# Mutations at the interface of a nanobody with an ArnR1-like domain

The binder covers a surface of helix, strands and connecting loops, where hydrophobic side chains lie among charged ones. This surface belongs to an ArnR1-like winged helix-turn-helix domain-containing protein from unclassified Nitrososphaerota.

Target sequence: MKSVFANRKKRSRDEIIASILFTAKQGTSKTGIMYANYLSFSQLNKYLIFGVKSKIIYLNGDGKYFTTPKGLEYLKCFEEVHNIENSAVAKRKLLDEILAGEDYT

Starting nanobody: QVQLQESGGGLVQAGGSLRLSCAASGSSVRDSVNGWYRQAPGKQREFVAISGGELTDYAGSVKGRFTISRDNAKNTVYLQMNSLEPEDTAVYYCNVWNPSGDYWGQGTQVTVSA

Here is the predicted structure of the unmutated complex.
């Protein structure tokens, strides 16, 4: 899972949210989330506000962020969707490979 | 047991101000995410304001006119509403949530006359 997030240059909103939730599973600071997810301060604030409004991440009085049970459910579902998408890509590549070496000029 | 009691609603003329209060018992507003939502007749409940730790956000329609705040010693969340417009007429609900639960008040009516 780590390599998926680290290797992609352009991430969807869902991927960024999942990465933040993964980072905050056992509690972390805002700065910890920012650096682990390669976000500007402004970008991170927007995602954290969304997460708190959606109740998938919690911010305690000491400034630590924790992924909620609802957030863990979102993360699990995201990982399942990601695995399905990877399988679909692999099968598309196989279709192309099956046709490889045929001369279609 | 967590209970939320809203107060401060009422009838006010356009351009006026109201301050809503949400007194919490059984849960700490300091250690919770605090929010205000509203529902106009025939519409879905909509977000107004939220505060948790250092995070604060407002609906675009109320930004600059409404301010969420809290008094930790009184365990109370506030919504200061200035420059009220008829479109602000709604029932306003307090929301307080943390890992222990997600709590809502019964609502307080705000009516803004033209």
């Amino acid at each position: 899972m780590k390599s998926v997030f680290a290797n992609r240059k352009k991430r969807s909103r869902d991927e960024i949210i999942a990465s933040i939730l993964f980072t905050a599973k056992q509690g972390t600071s805002k700065t910890g989330i920012m650096y682990a997810n390669y976000l500007s301060f402004s970008q991170l604030n927007k995602y954290l506000i969304f997460g708190v409004k959606s109740k998938i991440i919690y911010l305690n009085g000491d400034g630590k962020y924790f992924t909620t049970p609802k957030g863990l459910e979102y993360l699990k579902c995201f990982e399942e969707v990601h695995n399905i998408e990877n399988s679909a890509v692999a099968k598309r590549k196989l279709l192309d490979e099956i046709l490889a070496g045929e001369d279609y000029t | 047991q967590v209970q939320l009691q809203e107060s401060g609603g009422g009838l006010v003329q356009a351009g006026g101000s109201l301050r809503l209060s949400c007194a919490a018992s059984g849960s700490s507003v300091r250690d919770s995410v605090n929010g205000w939502y509203r529902q106009a007749p025939g519409k879905q409940r909509e977000f107004v304001a939220i505060s948790g730790g250092e995070l604060t956000d407002y609906a675009g329609s109320v930004k600059g006119r409404f301010t969420i705040s809290r008094d930790n010693a009184k365990n109370t969340v506030y919504l200061q509403m200035n420059s009220l417009e008829p479109e602000d007429t709604a029932v306003y609900y307090c929301n307080v949530w943390n890992p222990s639960g997600d709590y809502w008040g019964q609502g307080t009516q705000v009516t803004v006359s033209a």

Numbering is sequential along each chain rather than by an antibody scheme, and mutated positions are always the binder's. All structures and effects come from computation, not experiment.

## I50V and P99Y

The first variant combines I to V at position 50 (CDR2), which rests against target V52 and K53, with P to Y at position 99 (CDR3), which lies on target Y58. It is predicted to underperform the starting design. The tyrosine adds target T68 and P69, but the shorter valine only grazes its partners. That loss may outweigh the gain, though neither mutation is isolated.

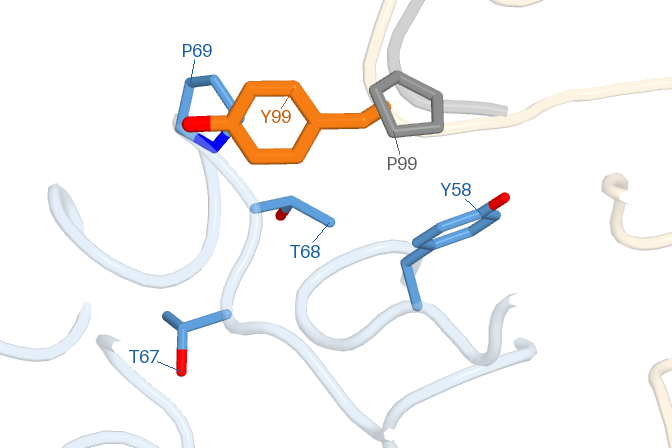
P99Y beside target Y58, T68 and P69, with the old side chain gray, the new one orange and target residues blue. These views use one predicted model apiece and draw its polar contacts as dashes; the text counts only contacts that most of the models share.

## D57E

D to E at position 57 lengthens a CDR2 residue that touches target I49 and forms a salt bridge with K53. Predicted affinity falls sharply, and the complex cannot be modelled reliably. Since the charge is unchanged, reach probably matters.

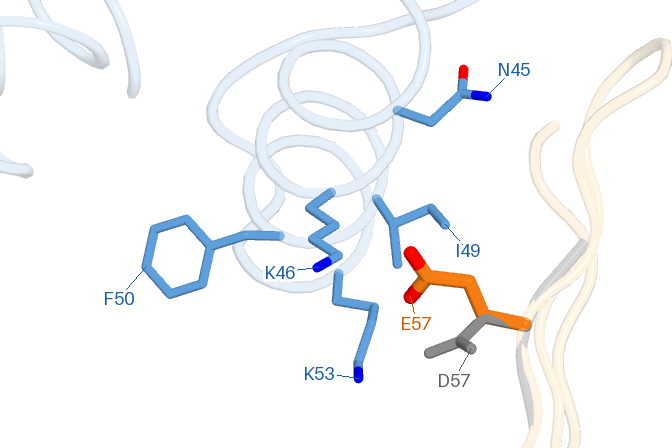
D57E, laid onto the earlier pose, near target I49 and K53.

## L55Y

L to Y at position 55 replaces a CDR2 leucine nestled against target L48, L59 and Y65. The calculation places it far below the starting design. The tyrosine lies on target I49 instead. Binder E54 gains bonds to target K30 and Y65, while binder R30 loses its packing on G61 and its salt bridge with D62. The ring seems too bulky for the leucine's niche.

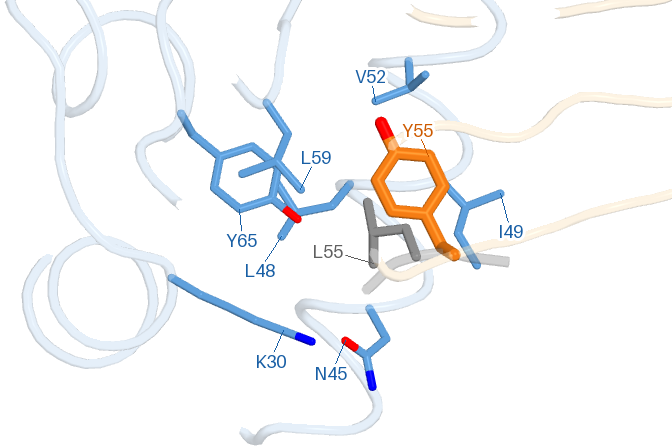
L55Y among target L48, I49, L59 and Y65.

## N95K

N to K at position 95 alters a CDR3 residue that only brushes target K55. This variant is predicted to underperform badly. No dependable binding arrangement emerges, possibly because the two lysines repel.

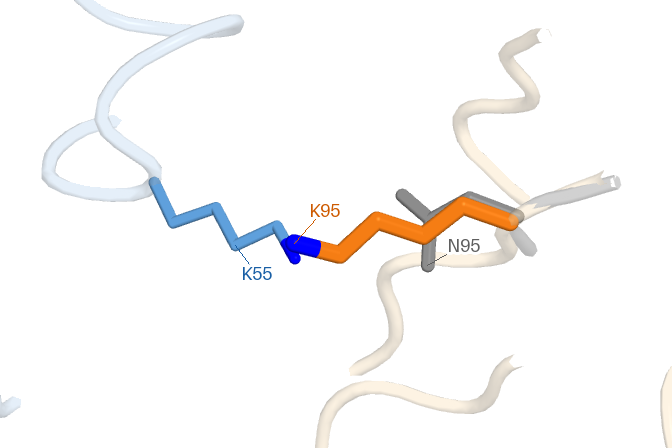
N95K, laid onto the earlier pose, near target K55.

## D31S and P99I

D to S at position 31 (CDR1), whose backbone hydrogen-bonds to target Y58, accompanies P to I at position 99, which lies on the same tyrosine. Modelled affinity slips. The isoleucine keeps that contact, but the serine has no lasting partner. Binder R30 releases target G61 and D62, although binder E54 pairs with K30. A loosened CDR1 is a plausible cause.

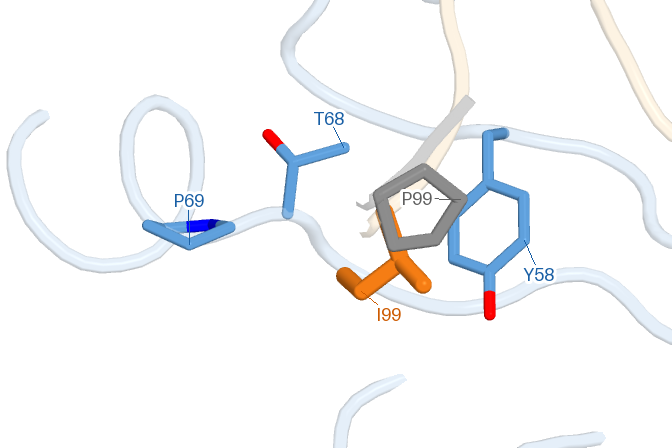
P99I near target Y58, T68 and P69.

## E54D and P99L

E to D at position 54, a CDR2 residue skimming target L59, joins P to L at position 99, on target Y58. The prediction places this variant above the starting design, and both mutations are carried forward. The aspartate forms a salt bridge with target K30, and the leucine spreads across Y58, F66 and T68. Either could supply the gain.

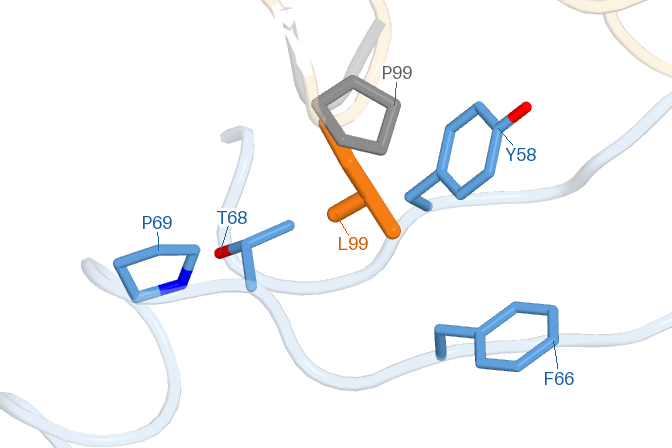
P99L with target Y58, F66 and T68.

## G53Y

G to Y at position 53 adds a ring where CDR2 scarcely meets target L59. It is predicted to outperform the best design so far and is kept. The tyrosine covers target L59, G61, D62 and G63, and binder D54 gains a hydrogen bond to Y65. Binder L55 loses target L59 and Y65, but covering the loop apparently more than compensates.

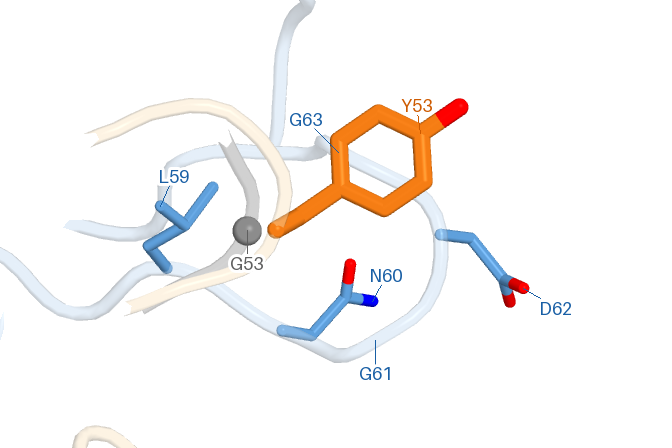
G53Y beside target L59, G61, D62 and G63.

## D31E and G52D

D to E at position 31, backbone-bonded to target Y58, comes with G to D at position 52, a CDR2 residue at the edge of target L59. Expected affinity declines. The backbone bond survives, the new aspartate touches L59, and binder D54 packs against target K30. However, binder R30 loses target G61 and D62, which may explain the decline without showing which mutation is responsible.

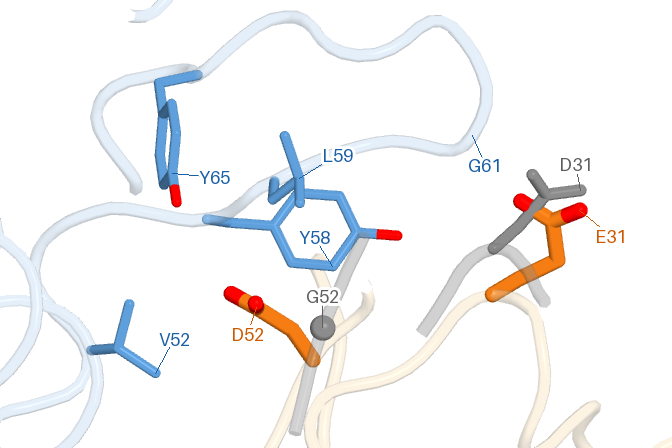
D31E and G52D near target Y58, L59 and G61.

## S100A

S to A at position 100 changes a CDR3 residue with no persistent target contact. The calculation puts it about level with the best design so far, and it is not kept. The alanine also finds no partner, suggesting that this side chain contributes little.

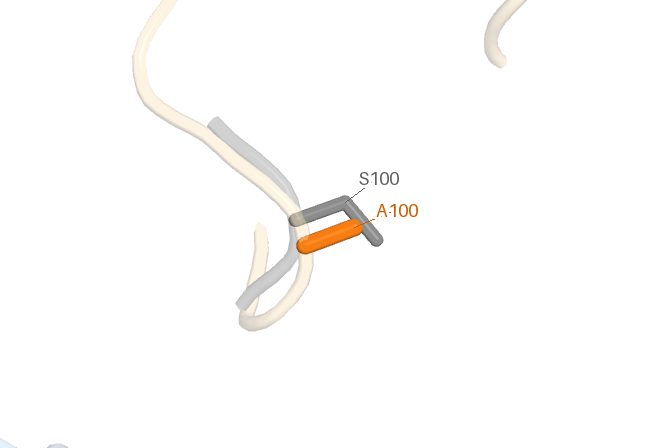
S100A, with no target residue close enough to draw.

## R30S

R to S at position 30 replaces a CDR1 arginine that lies on target G61, hydrogen-bonds to its backbone and forms a salt bridge with D62. It is predicted to underperform the best design so far. Serine hardly reaches G61, and presumably lacks both the length and the charge to hold this loop.

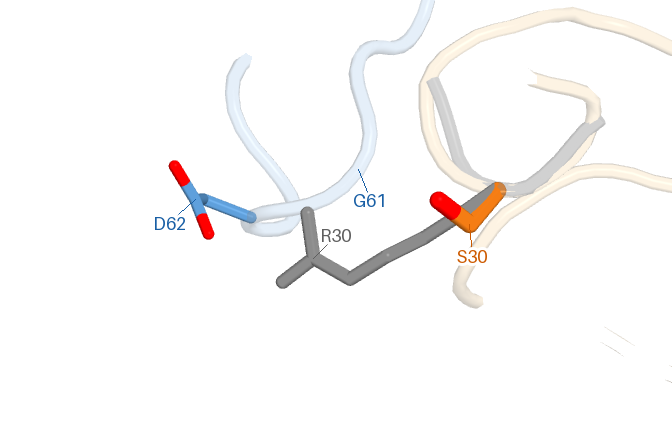
R30S beside target G61 and D62.

## N95S

N to S at position 95 shortens a residue that now hydrogen-bonds to target K55. Predicted affinity drops steeply. Serine makes no stable contact, while binder I50 loses target V52 and binder L99 loses T68. The asparagine may help seat the wider interface.

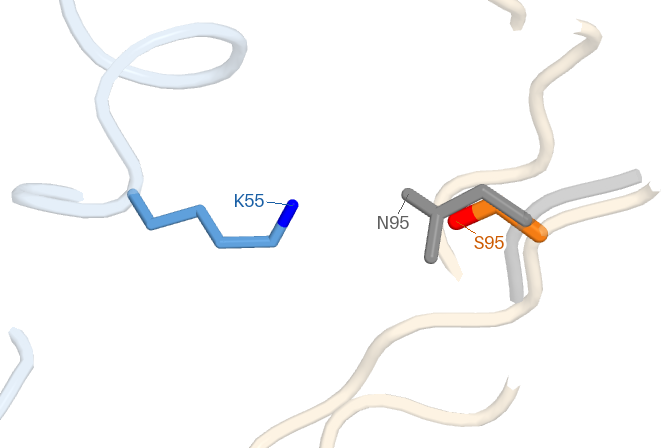
N95S near target K55.

## D57N

D to N at position 57 neutralizes the residue that touches target I49 and pairs with K53. The prediction places it far below the best design so far, with no trustworthy pose. Together with the glutamate result, this suggests a need for both negative charge and short reach.

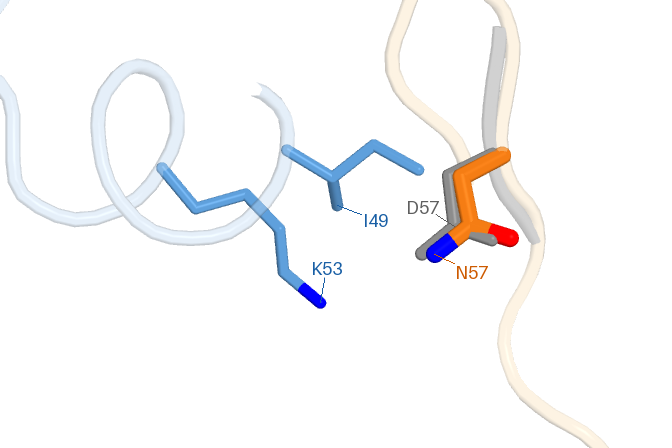
D57N, laid onto the earlier pose, near target I49 and K53.

## D54I and L99S

D to I at position 54, bonded to target K30 and Y65, is paired with L to S at position 99, which rests on target Y58 and T68. The variant is predicted to underperform by a wide margin, and its placement is uncertain. Lost polar bonds, lost hydrophobic cover or both could be responsible.

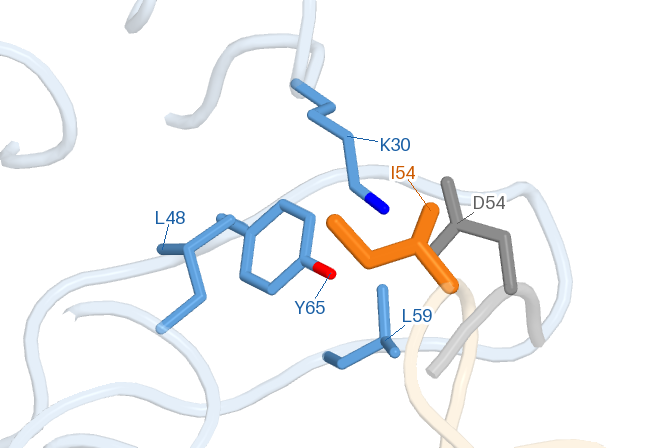
D54I, laid onto the earlier pose, near target K30, L59 and Y65.

## R30L

R to L at position 30 puts a hydrophobic side chain in place of the arginine holding target G61 and D62. Computed affinity slips. Like serine, leucine only skims G61, so nonpolar bulk appears no substitute for arginine's polar bonds.

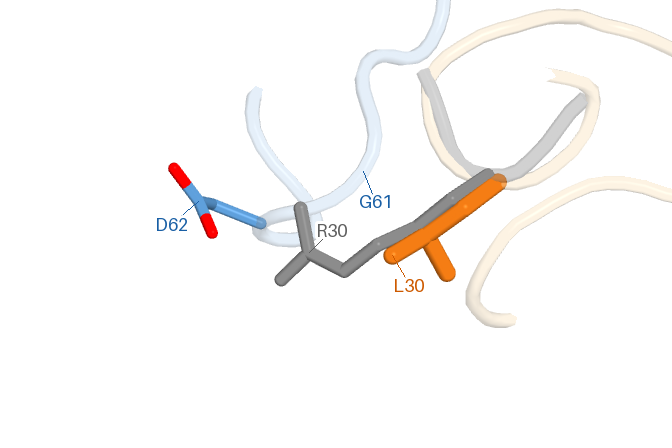
R30L beside target G61 and D62.

## D31N

D to N at position 31 removes the charge from the residue whose backbone bonds to target Y58. The calculation ranks it far below the best design so far and yields no credible pose. A backbone contact does not explain such sensitivity, though the aspartate may help shape CDR1.

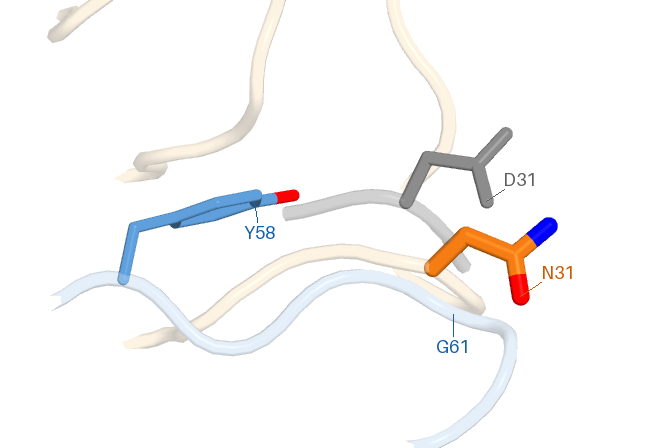
D31N near target Y58 and G61.

## N98K

N to K at position 98 changes a CDR3 residue lying against target Y58. It is predicted to fall far short of the best design so far, with no reliable docking. A long, charged side chain may fit poorly here, but the contacts leave the cause open.

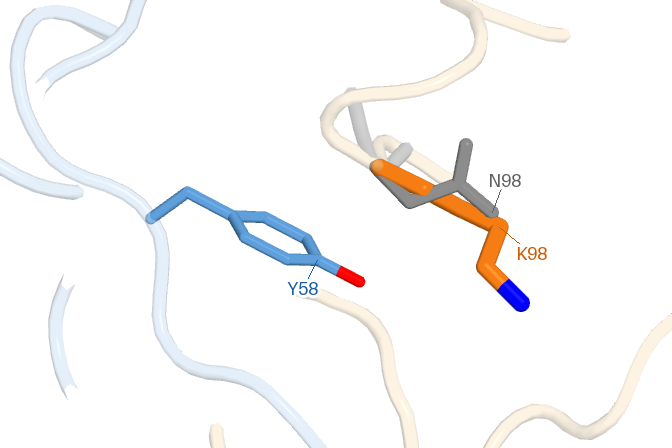
N98K near target Y58.

## D102N

D to N at position 102 neutralizes a CDR3 residue that packs against target K55 and forms a salt bridge with it. Modelled affinity plunges, and no convincing complex forms. Because the two residues are similar in size, the lost charge is the likely cause.

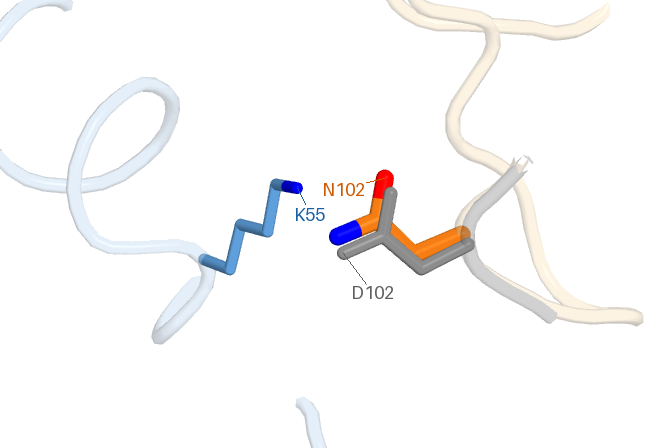
D102N, laid onto the earlier pose, near target K55.

## D31S

D to S at position 31, the backbone partner of target Y58, is now made alone. The prediction puts it far below the best design so far, without a dependable pose. The earlier serine variant suffered less, but on a different background. As with asparagine, the result suggests a role for aspartate beyond the backbone bond.

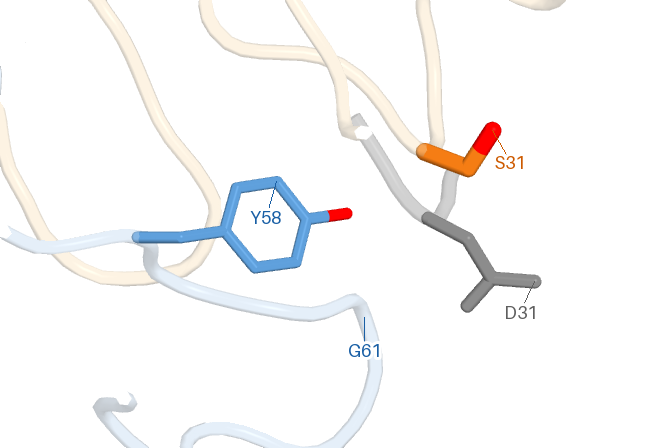
D31S near target Y58 and G61.

## G52A

G to A at position 52 adds a methyl group where the binder just grazes target L59. It is predicted to outperform the best design so far and is kept. The alanine packs against L59, and binder L55 regains that residue too. Binder D54 loses its bonds to target K30 and Y65, so closer hydrophobic packing seems to outweigh them.

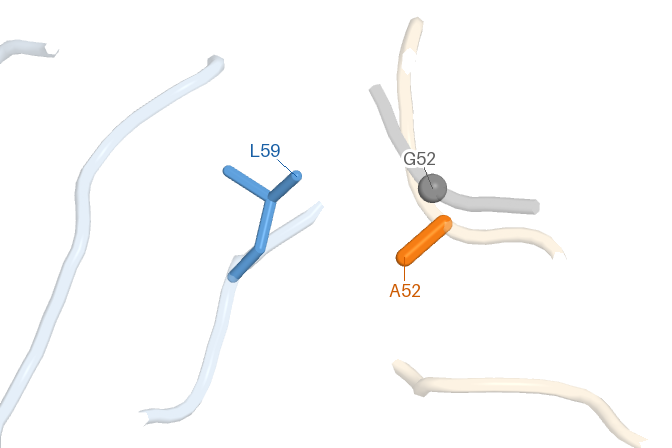
G52A beside target L59.

## What the target asks of a binder

The best design overall carries G52A, G53Y, E54D and P99L. Its interface is modelled with confidence, and its predicted binding is far better than that of the start.

Final sequence: QVQLQESGGGLVQAGGSLRLSCAASGSSVRDSVNGWYRQAPGKQREFVAISAYDLTDYAGSVKGRFTISRDNAKNTVYLQMNSLEPEDTAVYYCNVWNLSGDYWGQGTQVTVSA

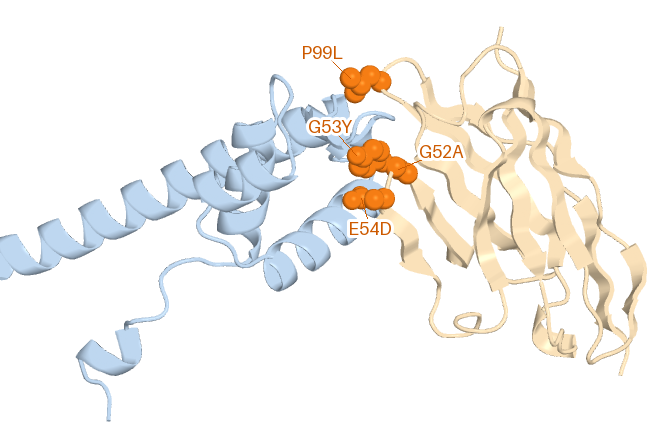
The final complex, with the target pale blue, the binder pale orange and side chains that differ from the start as orange spheres.

The predictions favor a hydrophobic centre bordered by well-matched charges. Binder A52, Y53 and L55 gather around target L59, with the tyrosine extending over the adjacent loop. Binder I50 covers target V52 and K53, assisted by V33 and F47, while W97, N98 and L99 lie on target Y58. Binder V33, F47 and W97 are never varied, and L99 is never tested alone.

Among polar residues, the predictions favor arginine at binder position 30 for target G61 and D62, aspartate at 57 for K53, and asparagine at 95 with aspartate at 102 for K55. They also favor aspartate at 31. The bonds made by binder D54 appear dispensable, and position 100 tolerates alanine.

The changes to avoid are neutralizing the aspartates at binder positions 31, 57 or 102, lengthening the one at 57, replacing R30 or N95, and introducing lysine at 98 or tyrosine at 55. The clearest predicted gains come from giving side chains to the two CDR2 glycines beside target L59: alanine at 52 and tyrosine at 53.